# A minibinder against the helix and strand edge of MoaC

The target was bacterial cyclic pyranopterin monophosphate synthase, MoaC, an enzyme of molybdenum cofactor biosynthesis. The site comprised one face of a helix, where hydrophobic side chains lie among charged and polar ones, and an adjacent stretch of β-strand.

Target sequence: MDHFHQFRPTPPSGSLGLDRSPSEVSARRALARGRVNMLPATTAAVAANTTAKGDVLATARVAGIQAAKQAASFIPMAHQVLVGNVFVNFTIADDHIDIEVSVDTVDRTGVEMEALSAVSVAALTIYDMCKSSDRTMTISDIALWEKSGGRSGAWRRSDLG

Starting binder, 63 residues: KRTIYLDEDGRLSSPSDAPSSGNDEYIRLPDGTEIPLNQLFDNYRLESARDADGKPRIRLVKI

Co-folded model of the target and the binder:
């Protein structure tokens, strides 16, 4: 079940509209993922830290953390939230780099958009730093994978394991 | 502990491949100061800059 605050439909009887109960301050977490597809020569250059603009993954990590903390400033419907810790992980495969971001907070609203923003900006940073040597890259599969906390409880994109 | 290094030329580097965890990620500035990465943007922002050869690099600017 996929819940985004304030747009959840409510049943017509027994309640008179959307759920109006205030959200409690609670521990909340979100996990998002994305992928940058690239030539194998490009992934090798990233892994060896031989790209012309410097350490791609270190730069993308810093940029992603900044983006998580700034998400409400550029996503008009995102609520202001106190961003806690942002954890960025990269996996380099033969023809892509996978990005995973986890964000936590203690607040009245979740951090789904913060996690998604961090993934997106990390991906754009990888793209930018490699684009002079690889013009074929695509960014794909940006998605929320997990959330927890709040009234709607835990959600995962897959229960398969 | 994972530490990302910012050198005097504005280049970032990091140790290879250790997974990040918790509040264990830091950035080390050229003067040797270490800042938890999750607190960096409380007092700094990123700017682009150029090194001595004119190549693009990163500068941290106090807010």
């Amino acid at each position: 079940m996929d819940h985004f605050h304030q747009f959840r439909p409510t049943p017509p009887s027994g309640s008179l509209g959307l759920d109006r109960s205030p959200s409690e301050v609670s521990a909340r977490r979100a996990l998002a993922r994305g992928r940058v597809n690239m030539l194998p020569a490009t992934t090798a250059a990233v892994a060896a830290n031989t790209t012309a603009k410097g350490d791609v993954l270190a730069t993308a990590r810093v940029a992603g953390i900044q983006a998580a903390k700034q998400a409400a400033s550029f996503i008009p419907m995102a609520h202001q939230v106190l961003v806690g810790n942002v954890f960025v992980n990269f996996t380099i495969a033969d023809d892509h780099i996978d990005i995973e971001v986890s964000v936590d907070t203690v607040d009245r609203t979740g951090v789904e958009m913060e996690a998604l923003s961090a993934v997106s900006v990390a991906a754009l940073t990888i793209y930018d730093m490699c684009k002079s040597s690889d013009r074929t890259m695509t960014i794909s599969d940006i998605a929320l994978w997990e959330k927890s906390g709040g009234r709607s409880g835990a959600w995962r994109r897959s229960d398969l394991g | 502990k994972r530490t990302i290094y910012l050198d005097e030329d504005g280049r970032l580097s990091s140790p290879s491949d250790a997974p990040s965890s918790g509040n264990d990620e830091y950035i080390r500035l050229p003067d040797g100061t270490e800042i938890p990465l999750n607190q960096l943007f409380d007092n700094y922002r990123l700017e682009s800059a150029r090194d001595a050869d004119g190549k693009p690099r990163i500068r941290l600017v106090k807010i």

All structures and binding outcomes described here were computed, and none was measured experimentally.

At the start, binder residues I4, L12, L37, F41 and L46 covered the target helix between A58 and K69. Binder S14 hydrogen-bonded to target D55, binder E25 formed a salt bridge with target R61, and binder N38 reached both K69 and the V86 backbone of the target. Each mutant was made from the best design so far and compared with it.

## The face of the target helix

L12G made predicted binding much weaker. The binder's leucine, on its second strand, had rested against target A58, T59 and V62, and with glycine there the binder could not be placed reliably. Removing the side chain probably uncovered this largely nonpolar patch, and may also have loosened the strand. The starting design was retained.

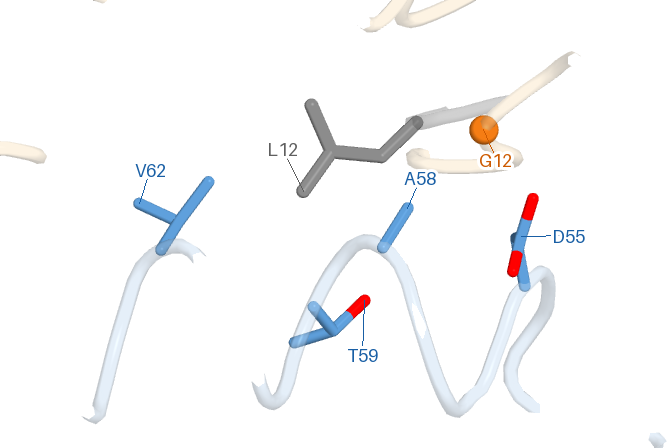
L12G, laid onto the earlier design's pose near target D55, A58, T59 and V62, with the old side chain gray, the new one orange and the target's residues blue. Each close-up shows one of several predicted models, with close polar atoms joined by dashes; the text follows the consensus of the predictions, so the two can differ.

With S21D+E25Y, predicted affinity increased. Both positions lay in a binder loop. Y25 replaced the salt bridge to target R61 with a hydrogen bond and side-chain packing, while D21 only grazed target V88. Binder R2 no longer lay near the like-charged R61, and binder L37 gained contact with target V62. Tyrosine can suit an arginine by offering both a polar hydroxyl and a flat ring, although neither mutation was tested alone. This mutant became the best design so far.

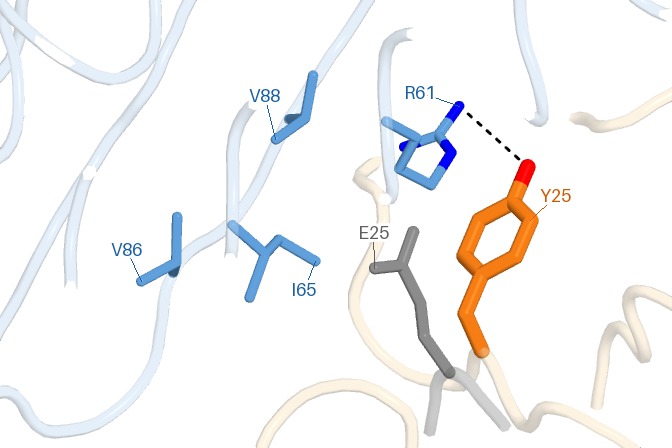
E25Y, shown with target R61, I65, V86 and V88.

N23G+F41L+D42N improved predicted binding further. On the binder's helix, L41 touched target I65 and K69, giving up the phenylalanine's contacts with V62 and Q66. N42 hydrogen-bonded to target K69, whereas the aspartate had had no stable partner. In the loop, G23 largely let go of target F87, and binder D24 took up that contact. Binder S20 also paired backbone to backbone with target F90, and the backbone of binder D21 bonded to target R61. Glycine's flexibility may have let the loop settle along the strand, but the credit could not be divided. All three mutations were carried forward.

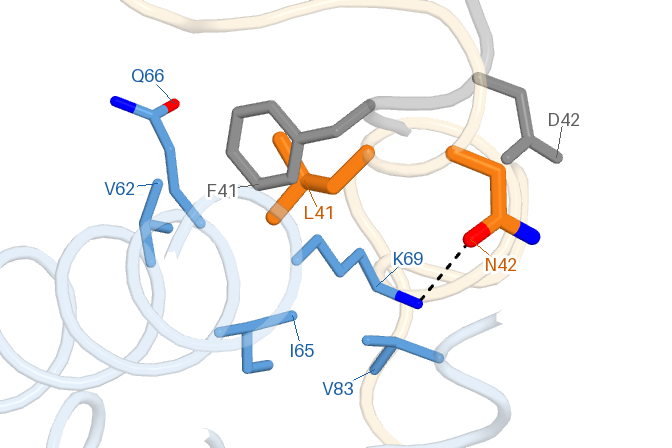
F41L and D42N, shown with target V62, I65, Q66, K69 and V83.

## The patch from target D55 to Q66

For L12R+R45A, predicted affinity fell sharply, and no dependable binding mode emerged. Binder L12 had been lying against target T59 and V62, and binder R45 against target Q66. The mutant put a charge on a largely nonpolar patch and shortened the side chain beside Q66. The result agreed with a need for a hydrophobic residue at position 12, though R45A may have contributed. The pair was discarded.

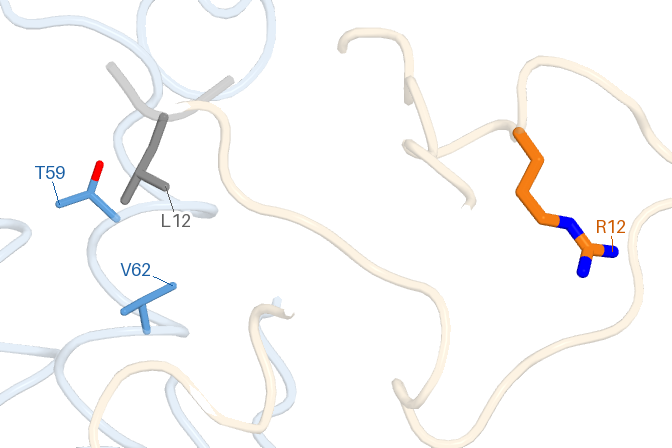
L12R, laid onto the earlier design's pose beside target T59 and V62.

L37Y also greatly reduced predicted binding and was rejected. From the binder's helix, the leucine had fitted against target R61, V62 and I65, at the centre of the site. With tyrosine the complex had no well-defined arrangement. The space probably suited a compact aliphatic side chain and could not accommodate a long, rigid ring with a polar tip.

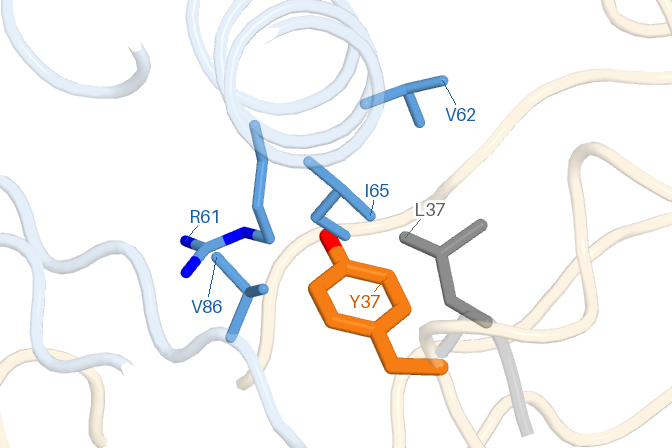
L37Y, shown with target R61, V62, I65 and V86.

Predicted binding was far weaker for L12R+S13K+R45Y, which likewise gave no trustworthy complex and was dropped. Binder S13 had made only glancing contact with target D55. Any attraction between that aspartate and the new lysine was evidently too little to rescue the mutant. Loss of the leucine over target T59 and V62 was again a likely cause, although replacing binder R45 beside target Q66 could also have mattered.

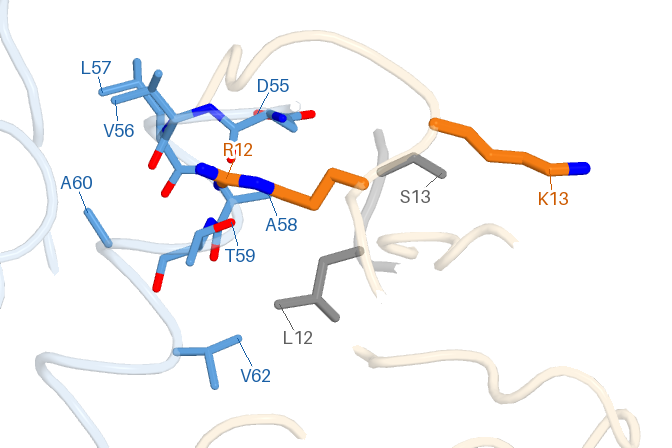
L12R and S13K, laid onto the earlier design's pose near target D55, A58, T59 and V62.

S14V decreased predicted affinity. In its binder loop, the serine had hydrogen-bonded to target D55 through both backbone and side chain. Valine preserved the backbone bond and added contact with target A58, but had no hydroxyl to offer the carboxylate. The small hydrophobic gain apparently did not repay the lost hydrogen bond, and serine stayed.

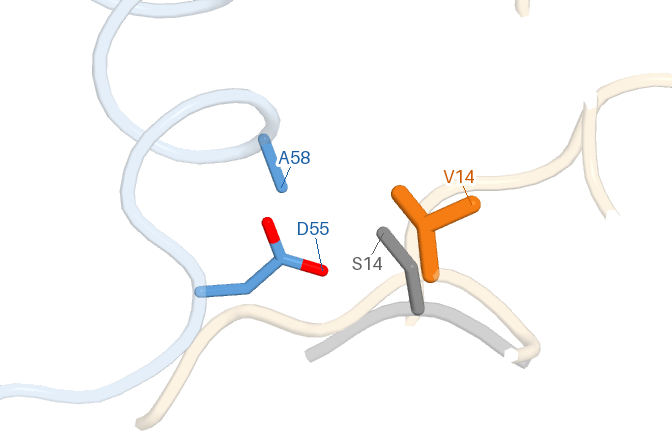
S14V, shown with target D55 and A58.

## Around target K69 and R61

N38V caused a large drop in predicted affinity. The binder's asparagine had bridged the target's helix and strand, hydrogen-bonding to K69 and the V86 backbone while lying against K69 and N85. Valine kept contact and a backbone hydrogen bond with K69 but lost both links to the strand. The backbone bond from binder G22 to target N89 also disappeared. The amide thus seemed to secure the strand edge in a way that a branched hydrocarbon could not, and N38 was kept.

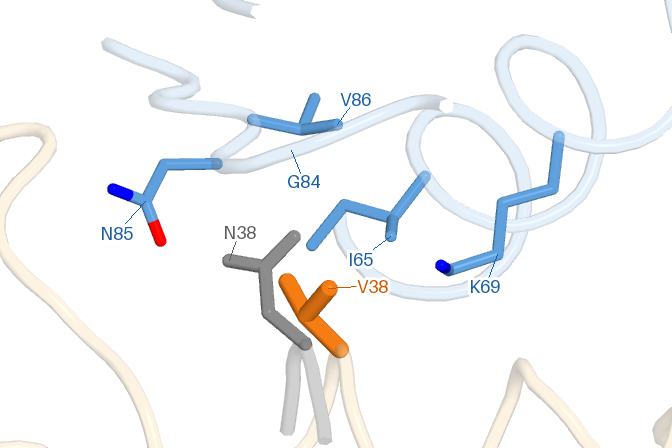
N38V, shown with target I65, K69, G84, N85 and V86.

Y25V+L46H left predicted binding much reduced and was not adopted. Binder V25 still touched target R61 but could not hydrogen-bond to it. Binder H46 preserved the leucine's contact with target V62 and its backbone bond to Q66, and also leaned against Q66. Elsewhere, binder S20 lost its bonds to target R61 and F90, and binder R2 again approached the like-charged R61. Losing the tyrosine may have unsettled the loop, though a polar histidine beside V62 could have added to the cost.

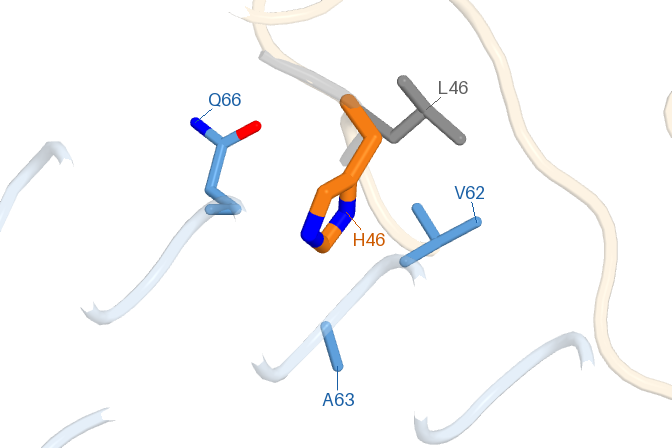
L46H, shown with target V62, A63 and Q66.

With D21R+N38Y+L46F, predicted affinity decreased steeply, and the binder's position became uncertain. Arginine brought positive charge to a loop position whose backbone had bonded to target R61. Tyrosine removed the amide that reached the target's V86 backbone, and phenylalanine added bulk against target V62. The result at position 38 alone had already pointed to the amide's importance, but any of the three could have done harm here. None was kept.

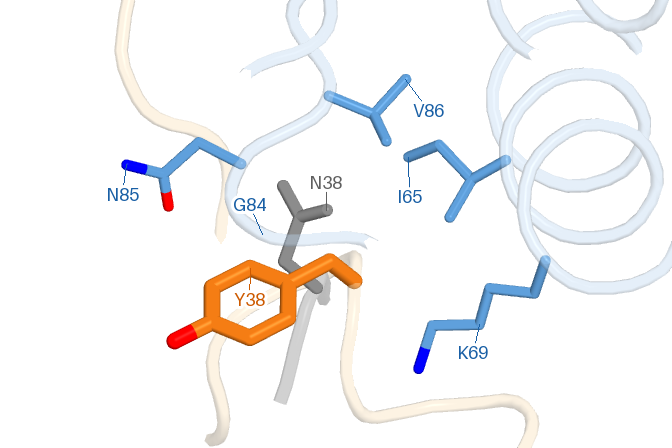
N38Y, shown with target I65, K69, G84, N85 and V86.

Y25L on its own made predicted binding far weaker, with no reliable placement of the binder. The tyrosine had both lain against target R61 and hydrogen-bonded to it, whereas leucine could supply only nonpolar surface. Together with the earlier valine mutant, this suggested that hydrophobicity was insufficient here and that the ring, the hydroxyl or both were needed. Y25 remained.

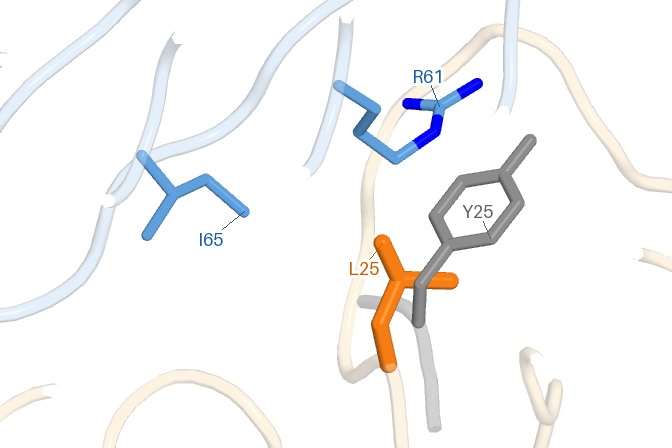
Y25L, shown with target R61 and I65.

## The strand edge and the neighbouring helix

Predicted binding was greatly reduced by D24G. The binder's aspartate had rested against target F87, whereas glycine made no lasting contact, and the binder shifted on the target. Binder Y25 gained contacts with target I65 and the V88 backbone, but the hydrogen bonds from the binder's S14 side chain to target D55 and from the binder's S20 backbone to target R61 were lost. A third consecutive glycine may have left the loop too flexible to hold its position. The mutation was discarded.

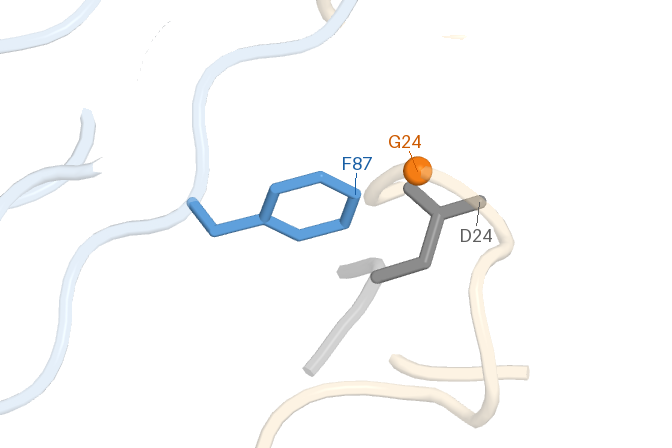
D24G, shown with target F87.

L37P+L41Q sharply lowered predicted affinity and yielded no convincing complex. Between them, these binder leucines had covered target R61, V62, I65 and K69. Proline can distort a helix and lacks leucine's reach, while glutamine brought a polar amide toward I65. Either could have disrupted the hydrophobic centre of the interface, and both leucines were retained.

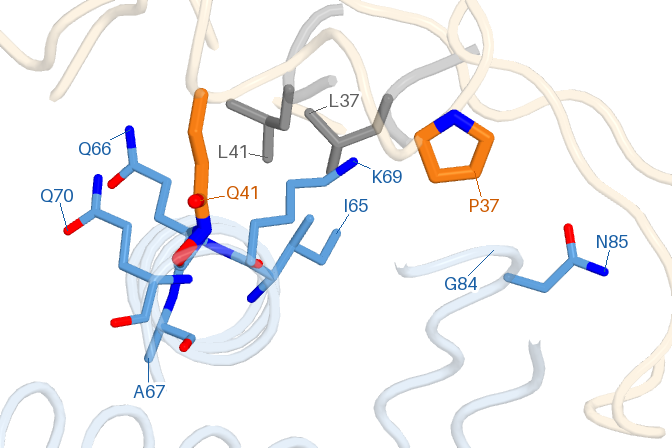
L37P and L41Q, shown with target I65, Q66, K69, Q70 and N85.

For I4V+D24N, predicted binding was weaker. On the binder's first strand, the shorter V4 still touched target A58 but no longer reached R61. Binder N24 maintained the contact with target F87, while binder S14 lost its side-chain bond to target D55. The shortened side chain offered a plausible explanation, although loss of the loop's negative charge could not be excluded. Neither mutation was carried forward.

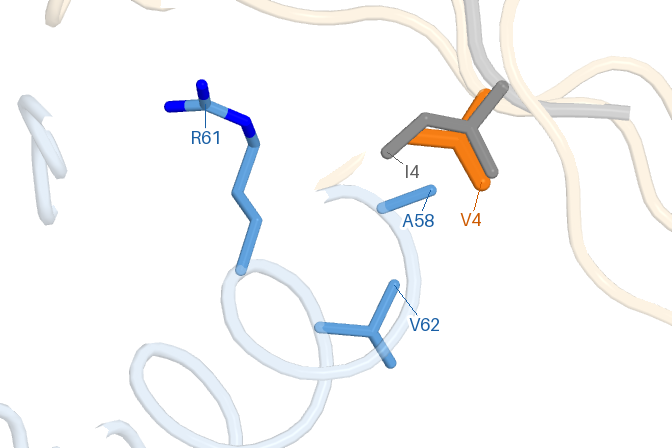
I4V, shown with target A58, R61 and V62.

S20N increased predicted affinity. The binder's asparagine preserved the backbone bond to target R61 and the backbone pairing with target F90. It gave up the serine's side-chain hydrogen bond to the F90 backbone but nestled against target L57 and F90. The larger side chain probably filled space between helix and strand without disturbing the loop. This mutant became the best design so far.

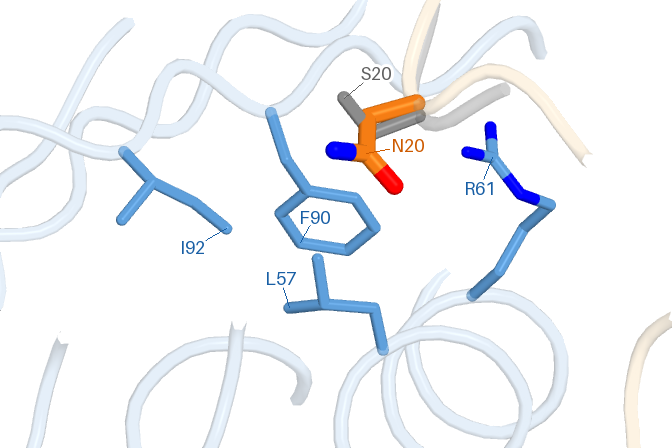
S20N, shown with target L57, R61, F90 and I92.

Y25K+N38T+R45N made predicted binding much weaker, leaving no credible arrangement of the complex. Lysine put a positive charge where the binder's tyrosine had engaged target R61. Threonine, though polar, was probably too short to replace the amide's bond to the target's V86 backbone, and N45 shortened the side chain beside target Q66. Their separate effects were unresolved, and the mutant was rejected.

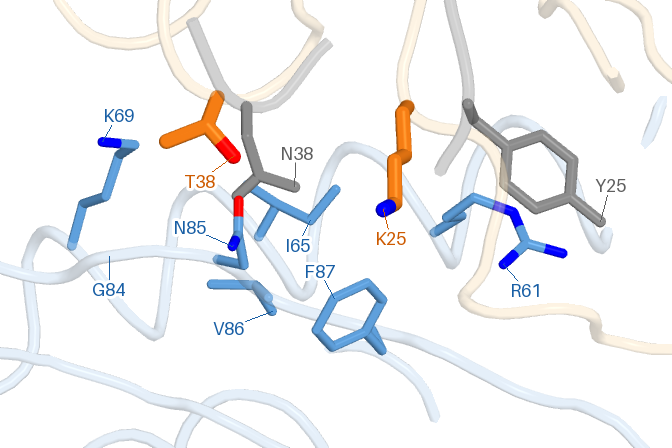
N38T and Y25K, shown with target R61, I65, K69, N85, V86 and F87.

## The interface as a whole

The best design overall carried S20N+S21D+N23G+E25Y+F41L+D42N. Its predicted binding was much stronger than that of the starting design, and its interface was modelled with confidence.

Final binder sequence: KRTIYLDEDGRLSSPSDAPNDGGDYYIRLPDGTEIPLNQLLNNYRLESARDADGKPRIRLVKI

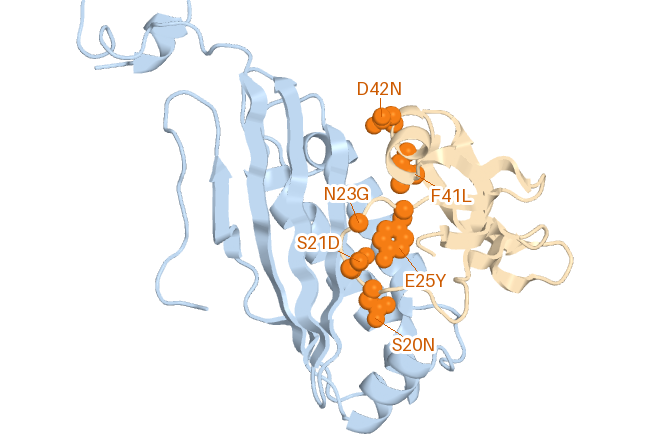
The whole final complex, with the target pale blue, the binder pale orange and the side chains that differ from the start as orange spheres.

The predictions favored aliphatic cover for the target helix from A58 to I65. Leucines at binder positions 12 and 37 had the clearest support, while I4, L41 and L46 were examined only in combined mutants. Around this centre, they favored specific polar partners on the binder: a hydroxyl at 14 for target D55, tyrosine at 25 for target R61, and asparagine at 38 for the target's V86 backbone. Binder N42 beside target K69 and binder R45 beside target Q66 belonged to the preferred arrangement, though neither was tested alone.

Along the target strand, the predictions favored a binder loop that paired its backbone with F90, set N20 against L57 and F90, and kept a side chain at 24 against F87. They argued against glycine at binder positions 12 and 24, a bulky ring at 37, and aliphatic replacements at 14, 25 and 38. Less directly, they also argued against positive charge next to the target's R61 or over its T59 and V62.